Side-chain choices for a nanobody against enterobactin synthase component D

This site on enterobactin synthase component D from Spongiibacter posed a mixed chemical problem. Basic and acidic side chains lay among aromatic rings and an accessible strand edge, so covering the nonpolar surface also meant finding partners for polar groups cut off from water. All structures and binding outcomes here were computational estimates, and none was measured.

Target sequence: MLSALANTDTPSRLPYDPFLKRFSLLDLPGTAQQAVICQFDVNHYRPALFELLDIAMPAKLAGAKDSRCADYLAGRCAARQALAMAGADEVAPLRGASGEVLWPPGLQGAISHHGDHALCVVSREGFPGIDLERVMRPEVCREVAGLVGHLSERRLLRESGMPEAEAISILFSAKESLYKALFPALRHYVDFLDVGLKRFLPEQQCMELELLRCQHPERCGQRFTVHWQCCDGVVFTYLCASLS

Starting nanobody: EVQLVESGGGVVQPGGSLRLSCAASGFIIIRDVMYWYRQAAGIERELIAYIRFGVLTDYVDSVKGRFTISRDNSENTMYLQMNSLRAEDTGLYYCAREEYDVGDSSSDPGNPDHWGQGTLVTVSS

Backbone model:
């Protein structure tokens, strides 16, 4: 799925082809950004790859399964490539104490994983957020719709004519992308219902979200455009937030 | 350090019920994914249920309708209510946690970074 969305392959500088299979670029319509996509093979992961790829293994991965370590390693490889393309040093970012990625000064970014792919977006101009979710099964959607959006929000989704499971999954993912984008500034939990859907524009594959409630009252009322793509039962949402 | 301690296992007749608990300590947040796995003798651990964001639950087909996962975030405890138990439910039940990374996330379940030691469930006459 993600490989089908990619625009072009990028040349790999990495010597360990069995684990790191391919790097690709994905344009993010509605923004000026590209995502770096790293395709990897967990079956070729081994712990020595951290040293060989010059990526620090965080202490919190001690005792983690190979699949989790592989995800982390591939994500950091995608981030290193994205940073190099943005003109920063070709160095993988470290993990902070709260699980955040420690981006170099003047840059922000986001990393996400799906299947055997890791994605990274970086920006000098704003705060990226990205999220990947499977479209919810109908029974899951019915149980969680009220936790994802108020009645007025769910009405906007229904009026669009989009199937409910898909629409709720898109809203869920978009609110997560926004939370991730805003976290460097907010640094506290923001619930789904602290964010309100104000416009849903399926023909343009975007929506407008408003931050309704947070511990920083000066940021309440700000609106953000979040974009989405849906392919093969997977939702990909993204934005680059400007914080004033 | 995260530590996970399961309890509530035991011997039960077919058709019976058990409630498993997972007491978690250390730094755990609501966005972390919490899991129940089980392991029958001679078989790899299998995922049976997980809970995302404290509310988004999912189950493998073999336990749907019989098992219920829940999480009490105020007490940092996860539960597995097991009803209508069958002999094939016998095994060692593990609680597991996957840490949420706000800038580095995955849509796929099944990547736990911490495990408990397990609690034994035996379904037999």
């Amino acid at each position: 799925m993600l490989s089908a969305l990619a625009n072009t392959d990028t040349p790999s500088r990495l010597p360990y082809d069995p684990f790191l299979k391919r790097f690709s670029l994905l344009d993010l319509p509605g923004t000026a950004q590209q995502a770096v996509i790293c395709q990897f093979d967990v079956n070729h992961y081994r712990p020595a790859l951290f040293e060989l790829l010059d990526i620090a293994m965080p202490a919190k991965l001690a005792g983690a399964k190979d699949s989790r370590c592989a995800d982390y390693l591939a994500g950091r490889c995608a981030a290193r490539q994205a940073l190099a393309m943005a003109g920063a040093d070709e160095v993988a970012p470290l993990r902070g104490a709260s699980g955040e990625v420690l981006w170099p000064p003047g840059l922000q970014g986001a990393i996400s994983h799906h299947g055997d792919h890791a994605l990274c977006v970086v920006s000098r101009e704003g705060f990226p957020g990205i999220d990947l979710e499977r479209v919810m099964r109908p029974e899951v959607c019915r149980e969680v719709a009220g936790l994802v959006g108020h009645l007025s929000e769910r009405r906007l989704l229904r009026e669009s004519g989009m199937p409910e499971a898909e629409a709720i999954s898109i809203l869920f993912s978009a609110k997560e992308s926004l939370y991730k984008a805003l976290f460097p500034a907010l640094r506290h939990y923001v619930d789904f219902l602290d964010v309100g859907l104000k416009r849903f524009l399926p023909e343009q594959q975007c929506m407008e979200l408003e931050l309704l409630r947070c511990q920083h009252p000066e940021r309440c009322g700000q609106r953000f455009t979040v974009h989405w793509q849906c392919c093969d039962g997977v939702v990909f949402t993204y934005l680059c937030a400007s914080l004033s | 350090e995260v530590q996970l301690v399961e309890s509530g296992g035991g011997v039960v007749q077919p058709g019976g019920s058990l409630r498993l608990s997972c007491a978690a300590s250390g730094f755990i947040i609501i966005r972390d994914v919490m899991y129940w796995y089980r392991q029958a003798a001679g078989i790899e651990r299998e995922l049976i249920a997980y809970i995302r964001f404290g509310v988004l639950t999912d189950y493998v087909d073999s336990v749907k309708g019989r098992f219920t996962i829940s999480r009490d975030n105020s007490e940092n405890t996860m539960y597995l209510q097991m009803n209508s138990l069958r002999a094939e439910d016998t095994g060692l039940y593990y609680c597991a946690r996957e840490e949420y990374d706000v800038g580095d996330s995955s849509s796929d379940p099944g990547n736990p970074d911490h495990w408990g030691q397990g609690t034994l469930v035996t379904v037999s006459s």

Numbering is sequential along each chain and follows no antibody scheme. In the starting model, the binder's CDR3 ran along the target strand from Ile111 to His114, CDR1 reached target Tyr189, and CDR2 covered target Phe172. Each candidate added one mutation to the baseline, meaning the best design so far, and was compared with it.

Mutating isoleucine 30 to arginine in CDR1 was predicted to improve binding. Both side chains rested against target Tyr189, as arginine's long hydrocarbon stem allows. Elsewhere, binder Tyr100 gained packing against target Glu176, while binder Ser107 lost it with target Leu132. The benefit may therefore have been indirect. Arg30 was carried forward.

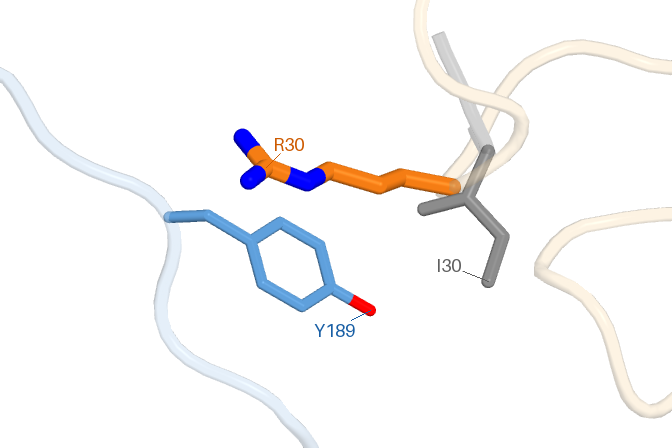
Isoleucine 30 to arginine beside target Tyr189, with the old side chain gray, the new one orange and the target's residues blue. Each close-up shows one of several predicted models, with close polar atoms joined by dashes; a bond that most other predictions lack is treated as absent in the text.

Changing serine 105 to histidine in CDR3 left predicted binding about the same. Histidine preserved the hydrogen bond to target Lys180 and still bonded to target His113. Binder Ser107 and Asp108 lost hydrogen bonds along target His113 to Gly115, but new packing elsewhere may have compensated. Serine stayed in the baseline.

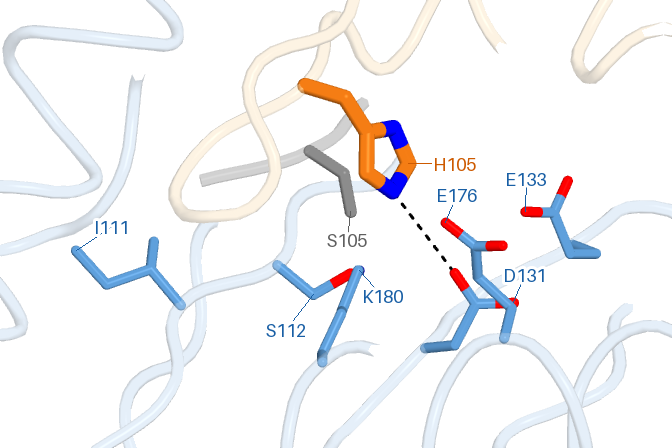
Serine 105 to histidine, with target Ile111, Ser112, Glu176 and Lys180.

The candidate with aspartate 101 to tryptophan, also in CDR3, scored level with the baseline and was not kept. Aspartate had formed salt bridges with target Lys60, Arg68 and Arg95. The indole instead lay against those residues and reached target Pro58, Leu61 and Tyr72, suggesting an even trade of charge pairing for buried surface.

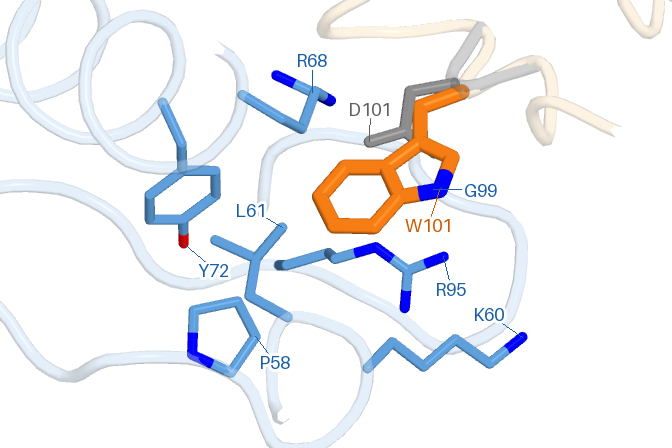
Aspartate 101 to tryptophan among target Lys60, Arg68, Tyr72 and Arg95.

No clear predicted change followed from serine 106 to arginine in CDR3. Arginine maintained the contact with target His113 and added a salt bridge to target Asp71, but it also pressed against the positively charged target Arg68. Attraction and repulsion plausibly cancelled, and the baseline stood.

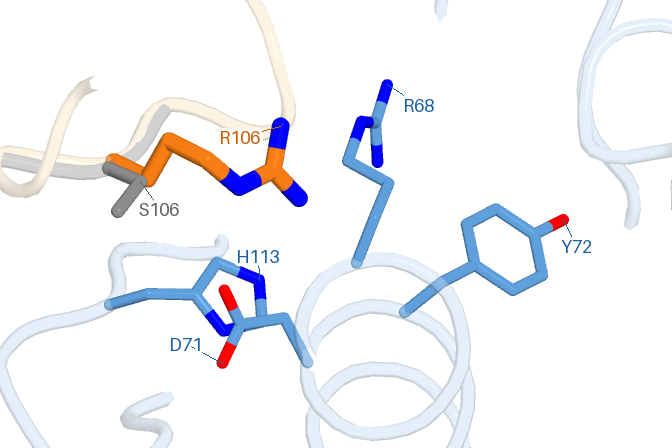
Serine 106 to arginine near target Arg68, Asp71 and His113.

Mutating aspartate 101 to asparagine was neutral by the score and was set aside. The uncharged amide gave up the salt bridges to target Lys60, Arg68 and Arg95 and hydrogen-bonded to the backbone of target Gly99. Exposed salt bridges often yield little net energy because water competes for the charges, which may explain the tolerance.

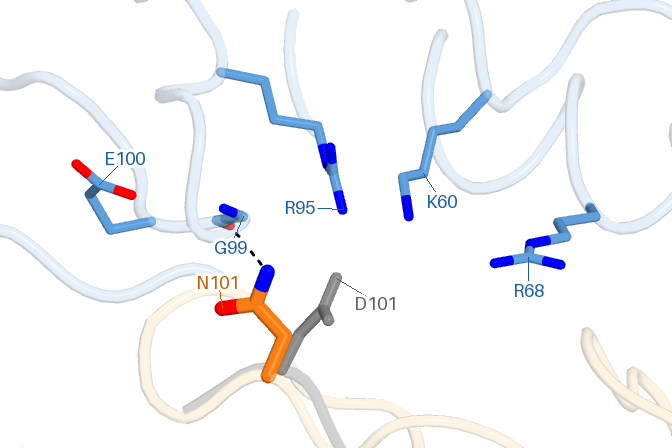
Aspartate 101 to asparagine, with target Lys60, Arg68, Arg95 and Gly99.

With valine 102 to isoleucine in CDR3, predicted binding was essentially unchanged. Either residue sat against target Glu100, Tyr179, Lys180 and Phe183, so the extra carbon apparently found nothing new to cover. Valine remained.

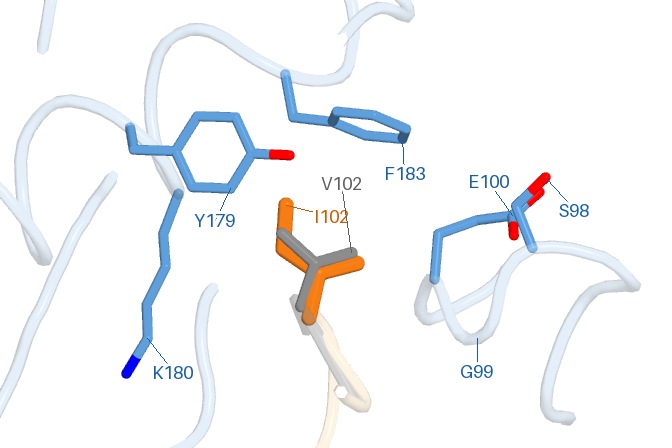
Valine 102 to isoleucine beside target Glu100, Tyr179, Lys180 and Phe183.

The candidate carrying serine 105 to threonine was superior by the score and became the baseline. Threonine held the hydrogen bond to target Lys180 and also packed against that residue. Its backbone now paired with target Ile111 as well as His113. A beta-branched side chain favors an extended backbone, so threonine may have steadied the loop along the target strand. Binder Ser107 also gained a hydrogen bond to target Arg134, although binder Asp101 lost its bridge to target Arg68.

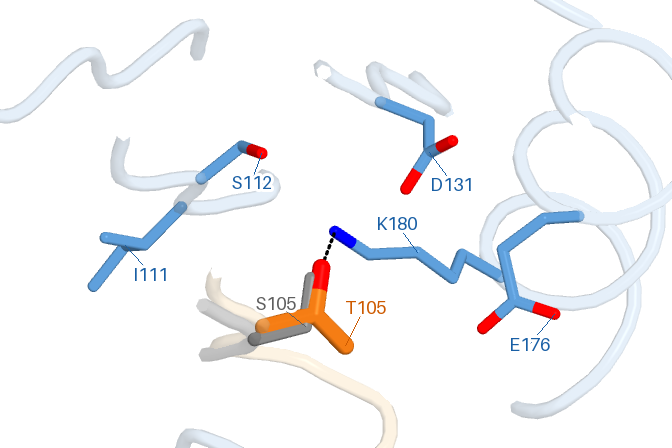
Serine 105 to threonine, with target Ile111, Ser112, Asp131 and Lys180.

In CDR2, phenylalanine 53 to threonine was predicted to improve binding. The ring had touched target Phe172, Glu176 and Phe192, whereas threonine touched only the phenylalanines. Removing a bulky nonpolar group from beside a carboxylate may have helped, though no new contact accounted for the gain. Thr53 joined Arg30 and Thr105 in the baseline.

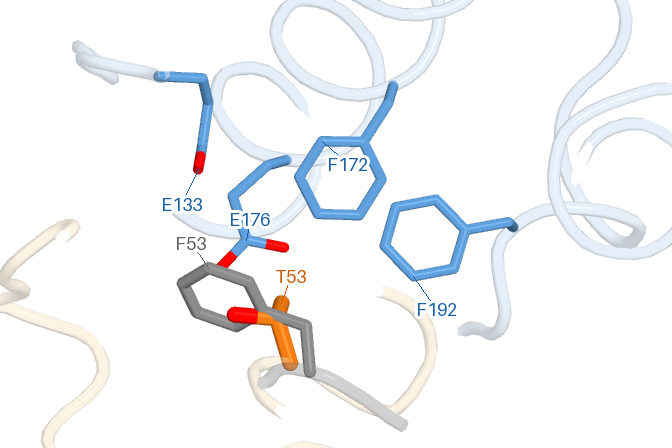
Phenylalanine 53 to threonine near target Phe172, Glu176 and Phe192.

Reverting arginine 30 to isoleucine gave a candidate that was inferior by the score. Contact with target Tyr189 persisted, but binder Tyr100 no longer packed against target Glu176, nor binder Arg31 against target Phe192. Contacts gained elsewhere evidently did not make up the difference. The Tyr100 packing had now come and gone with Arg30, consistent with an effect on neighboring residues. Arginine was retained.

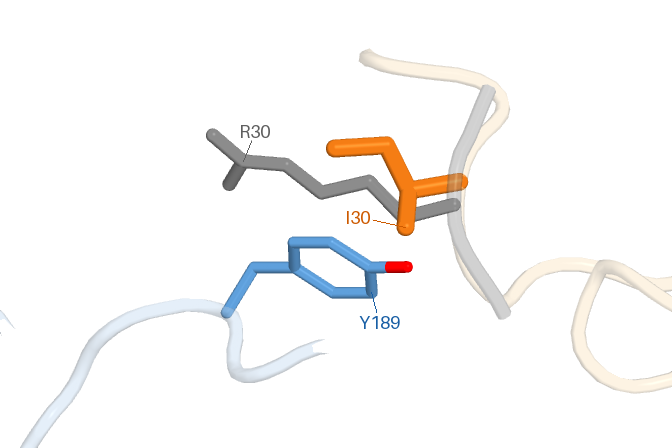
Arginine 30 to isoleucine beside target Tyr189.

Changing valine 102 to glutamate was predicted to impair binding, so valine stayed. Glutamate still met target Tyr179 and Phe183 but lost the packing against target Lys180 and formed no salt bridge with it. Target Lys60 also switched its salt bridge from binder Asp101 to binder Glu99. The likely cost was an unpaired charge on a patch better suited to hydrocarbon.

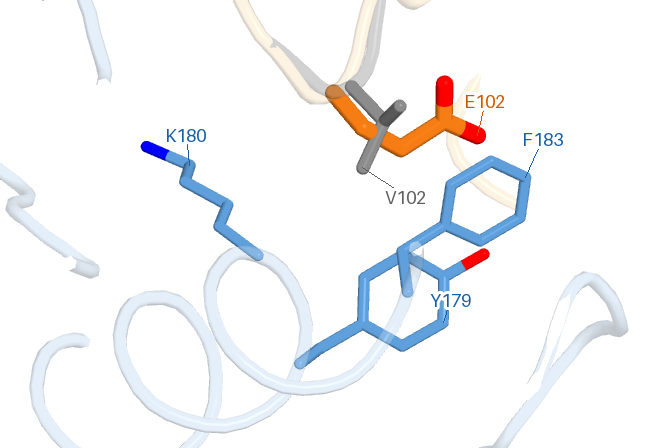
Valine 102 to glutamate, with target Tyr179, Lys180 and Phe183.

The CDR2 mutation tyrosine 59 to histidine made no appreciable difference to the score. Neither residue had a lasting contact with the target, which fitted a position outside the working interface. The baseline was unchanged.

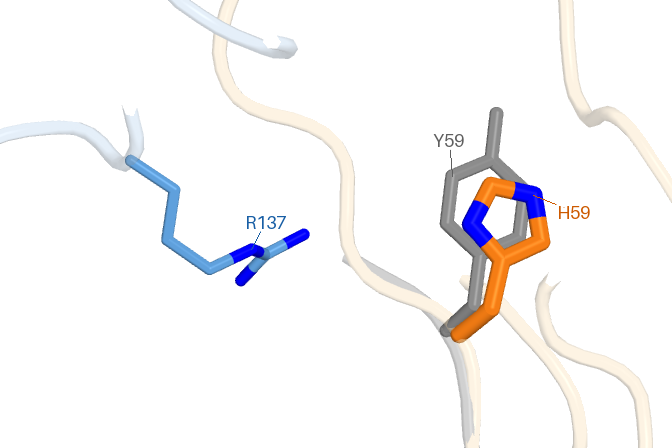
Tyrosine 59 to histidine, shown with target Arg137.

In CDR3, tyrosine 100 to histidine was inferior by the score and was dropped. Tyrosine had hydrogen-bonded to target Glu176 and lain against both that residue and target Tyr179. Histidine only grazed the glutamate, and binder Arg31 lost contact with target Phe192. The shorter side chain probably could not span the distance covered by the phenol.

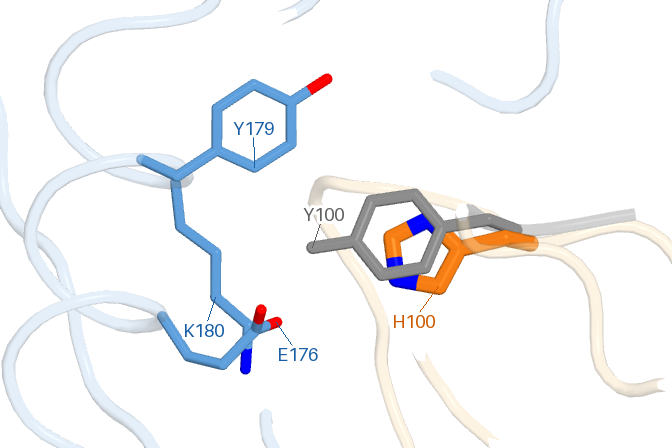
Tyrosine 100 to histidine near target Glu176, Tyr179 and Lys180.

Mutating aspartate 104 to arginine in CDR3 was predicted to impair binding. Aspartate had paired with target Arg76, touched target Ile111 and hydrogen-bonded to target His113. Arginine bridged to target Asp71 instead, which placed it close to the like charge of target Arg68. Binder Gly103 also lost its backbone bond to target Ile111, so the charge reversal seemed to disturb strand pairing as well. Aspartate was kept.

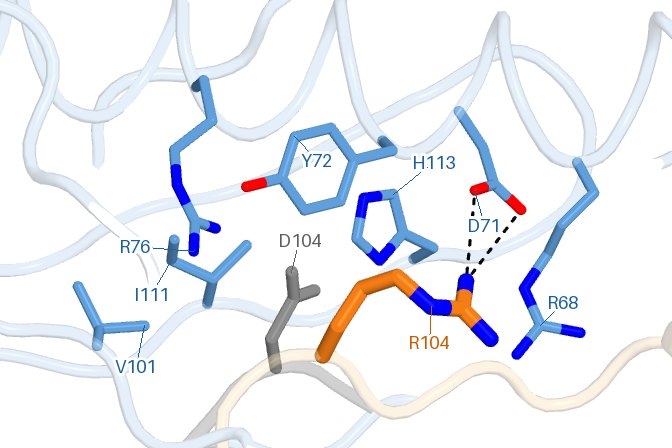
Aspartate 104 to arginine among target Arg68, Asp71, Arg76, Ile111 and His113.

The candidate with asparagine 111 to aspartate in CDR3 roughly tied with the baseline and was not adopted. It exchanged a contact with target Ala64 for packing against target Lys65 and Arg68 and a hydrogen bond to that lysine's backbone. Despite these basic neighbors, no salt bridge formed, which may be why the charge brought no advantage.

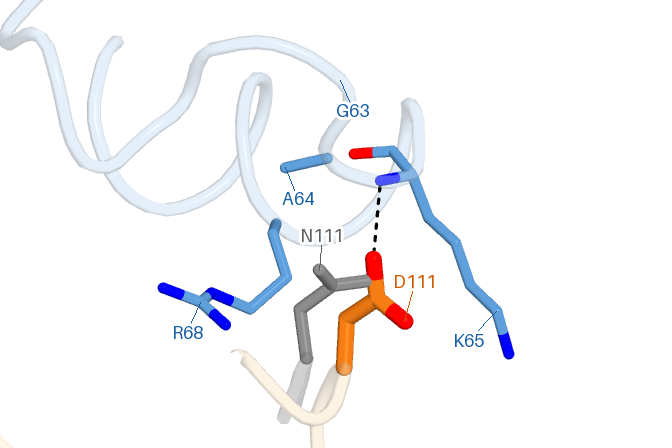
Asparagine 111 to aspartate beside target Ala64, Lys65 and Arg68.

Changing threonine 105 to tyrosine was predicted to impair binding severely, and threonine stayed. Tyrosine made only a glancing contact with target His113, losing the interactions with target Lys180 and the backbone pairing with target Ile111 and His113. Binder Gly103 and Ser107 lost their backbone bonds to the strand too. Since histidine had been tolerated in place of serine, a ring alone was probably not the problem. More likely, the longer phenol exceeded the available room and pushed the loop away.

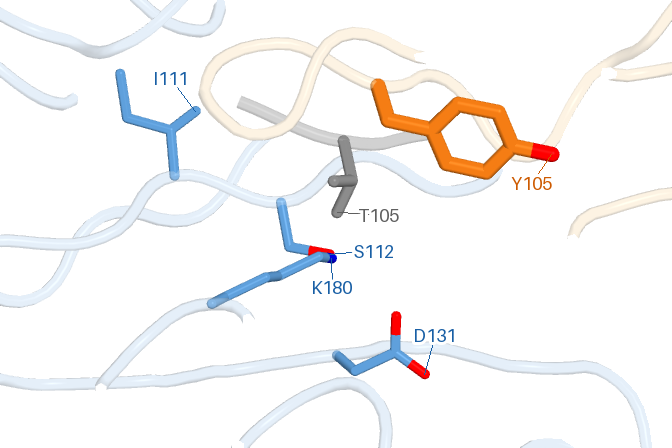
Threonine 105 to tyrosine, with target Ile111, Ser112, Asp131 and Lys180.

The best design overall combined isoleucine 30 to arginine, phenylalanine 53 to threonine and serine 105 to threonine. It was far superior to the starting nanobody by the score, and its interface was predicted with confidence.

Final sequence: EVQLVESGGGVVQPGGSLRLSCAASGFIIRRDVMYWYRQAAGIERELIAYIRTGVLTDYVDSVKGRFTISRDNSENTMYLQMNSLRAEDTGLYYCAREEYDVGDTSSDPGNPDHWGQGTLVTVSS

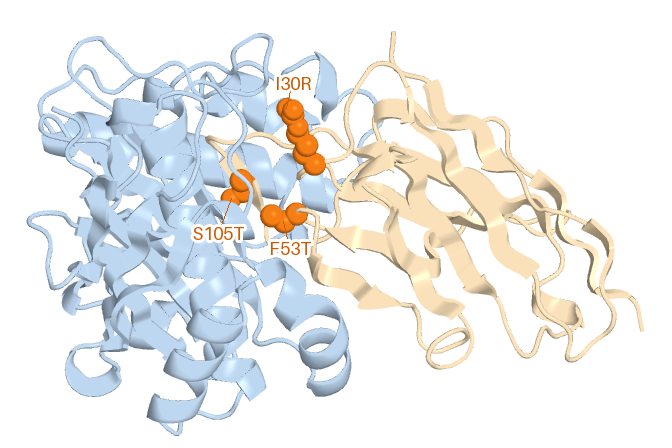
The whole final complex, with the target pale blue, the binder pale orange and the mutated side chains Arg30, Thr53 and Thr105 as orange spheres.

For this target, the predictions favored a CDR3 that paired with the exposed strand through the backbones of binder Gly103, Thr105 and Ser107. Position 105 did best with compact, branched threonine, which both bonded to and packed against target Lys180. Around it, the preferred binder residues were aspartate at 104 facing target Arg76, valine or isoleucine at 102 against target Tyr179 and Phe183, and tyrosine at 100 reaching target Glu176. Outside CDR3, they were arginine at 30 beside target Tyr189 and the small threonine at 53 against target Phe172 and Phe192. Binder Arg31, Arg52 and Asp58 supplied further modelled salt bridges but were never varied.

Binder positions 59, 101, 106 and 111 tolerated the mutations tried without benefiting. The predictions argued against glutamate at 102, arginine at 104, the shorter histidine at 100 and, most strongly, a side chain at 105 as long as tyrosine, which came with the loss of strand pairing.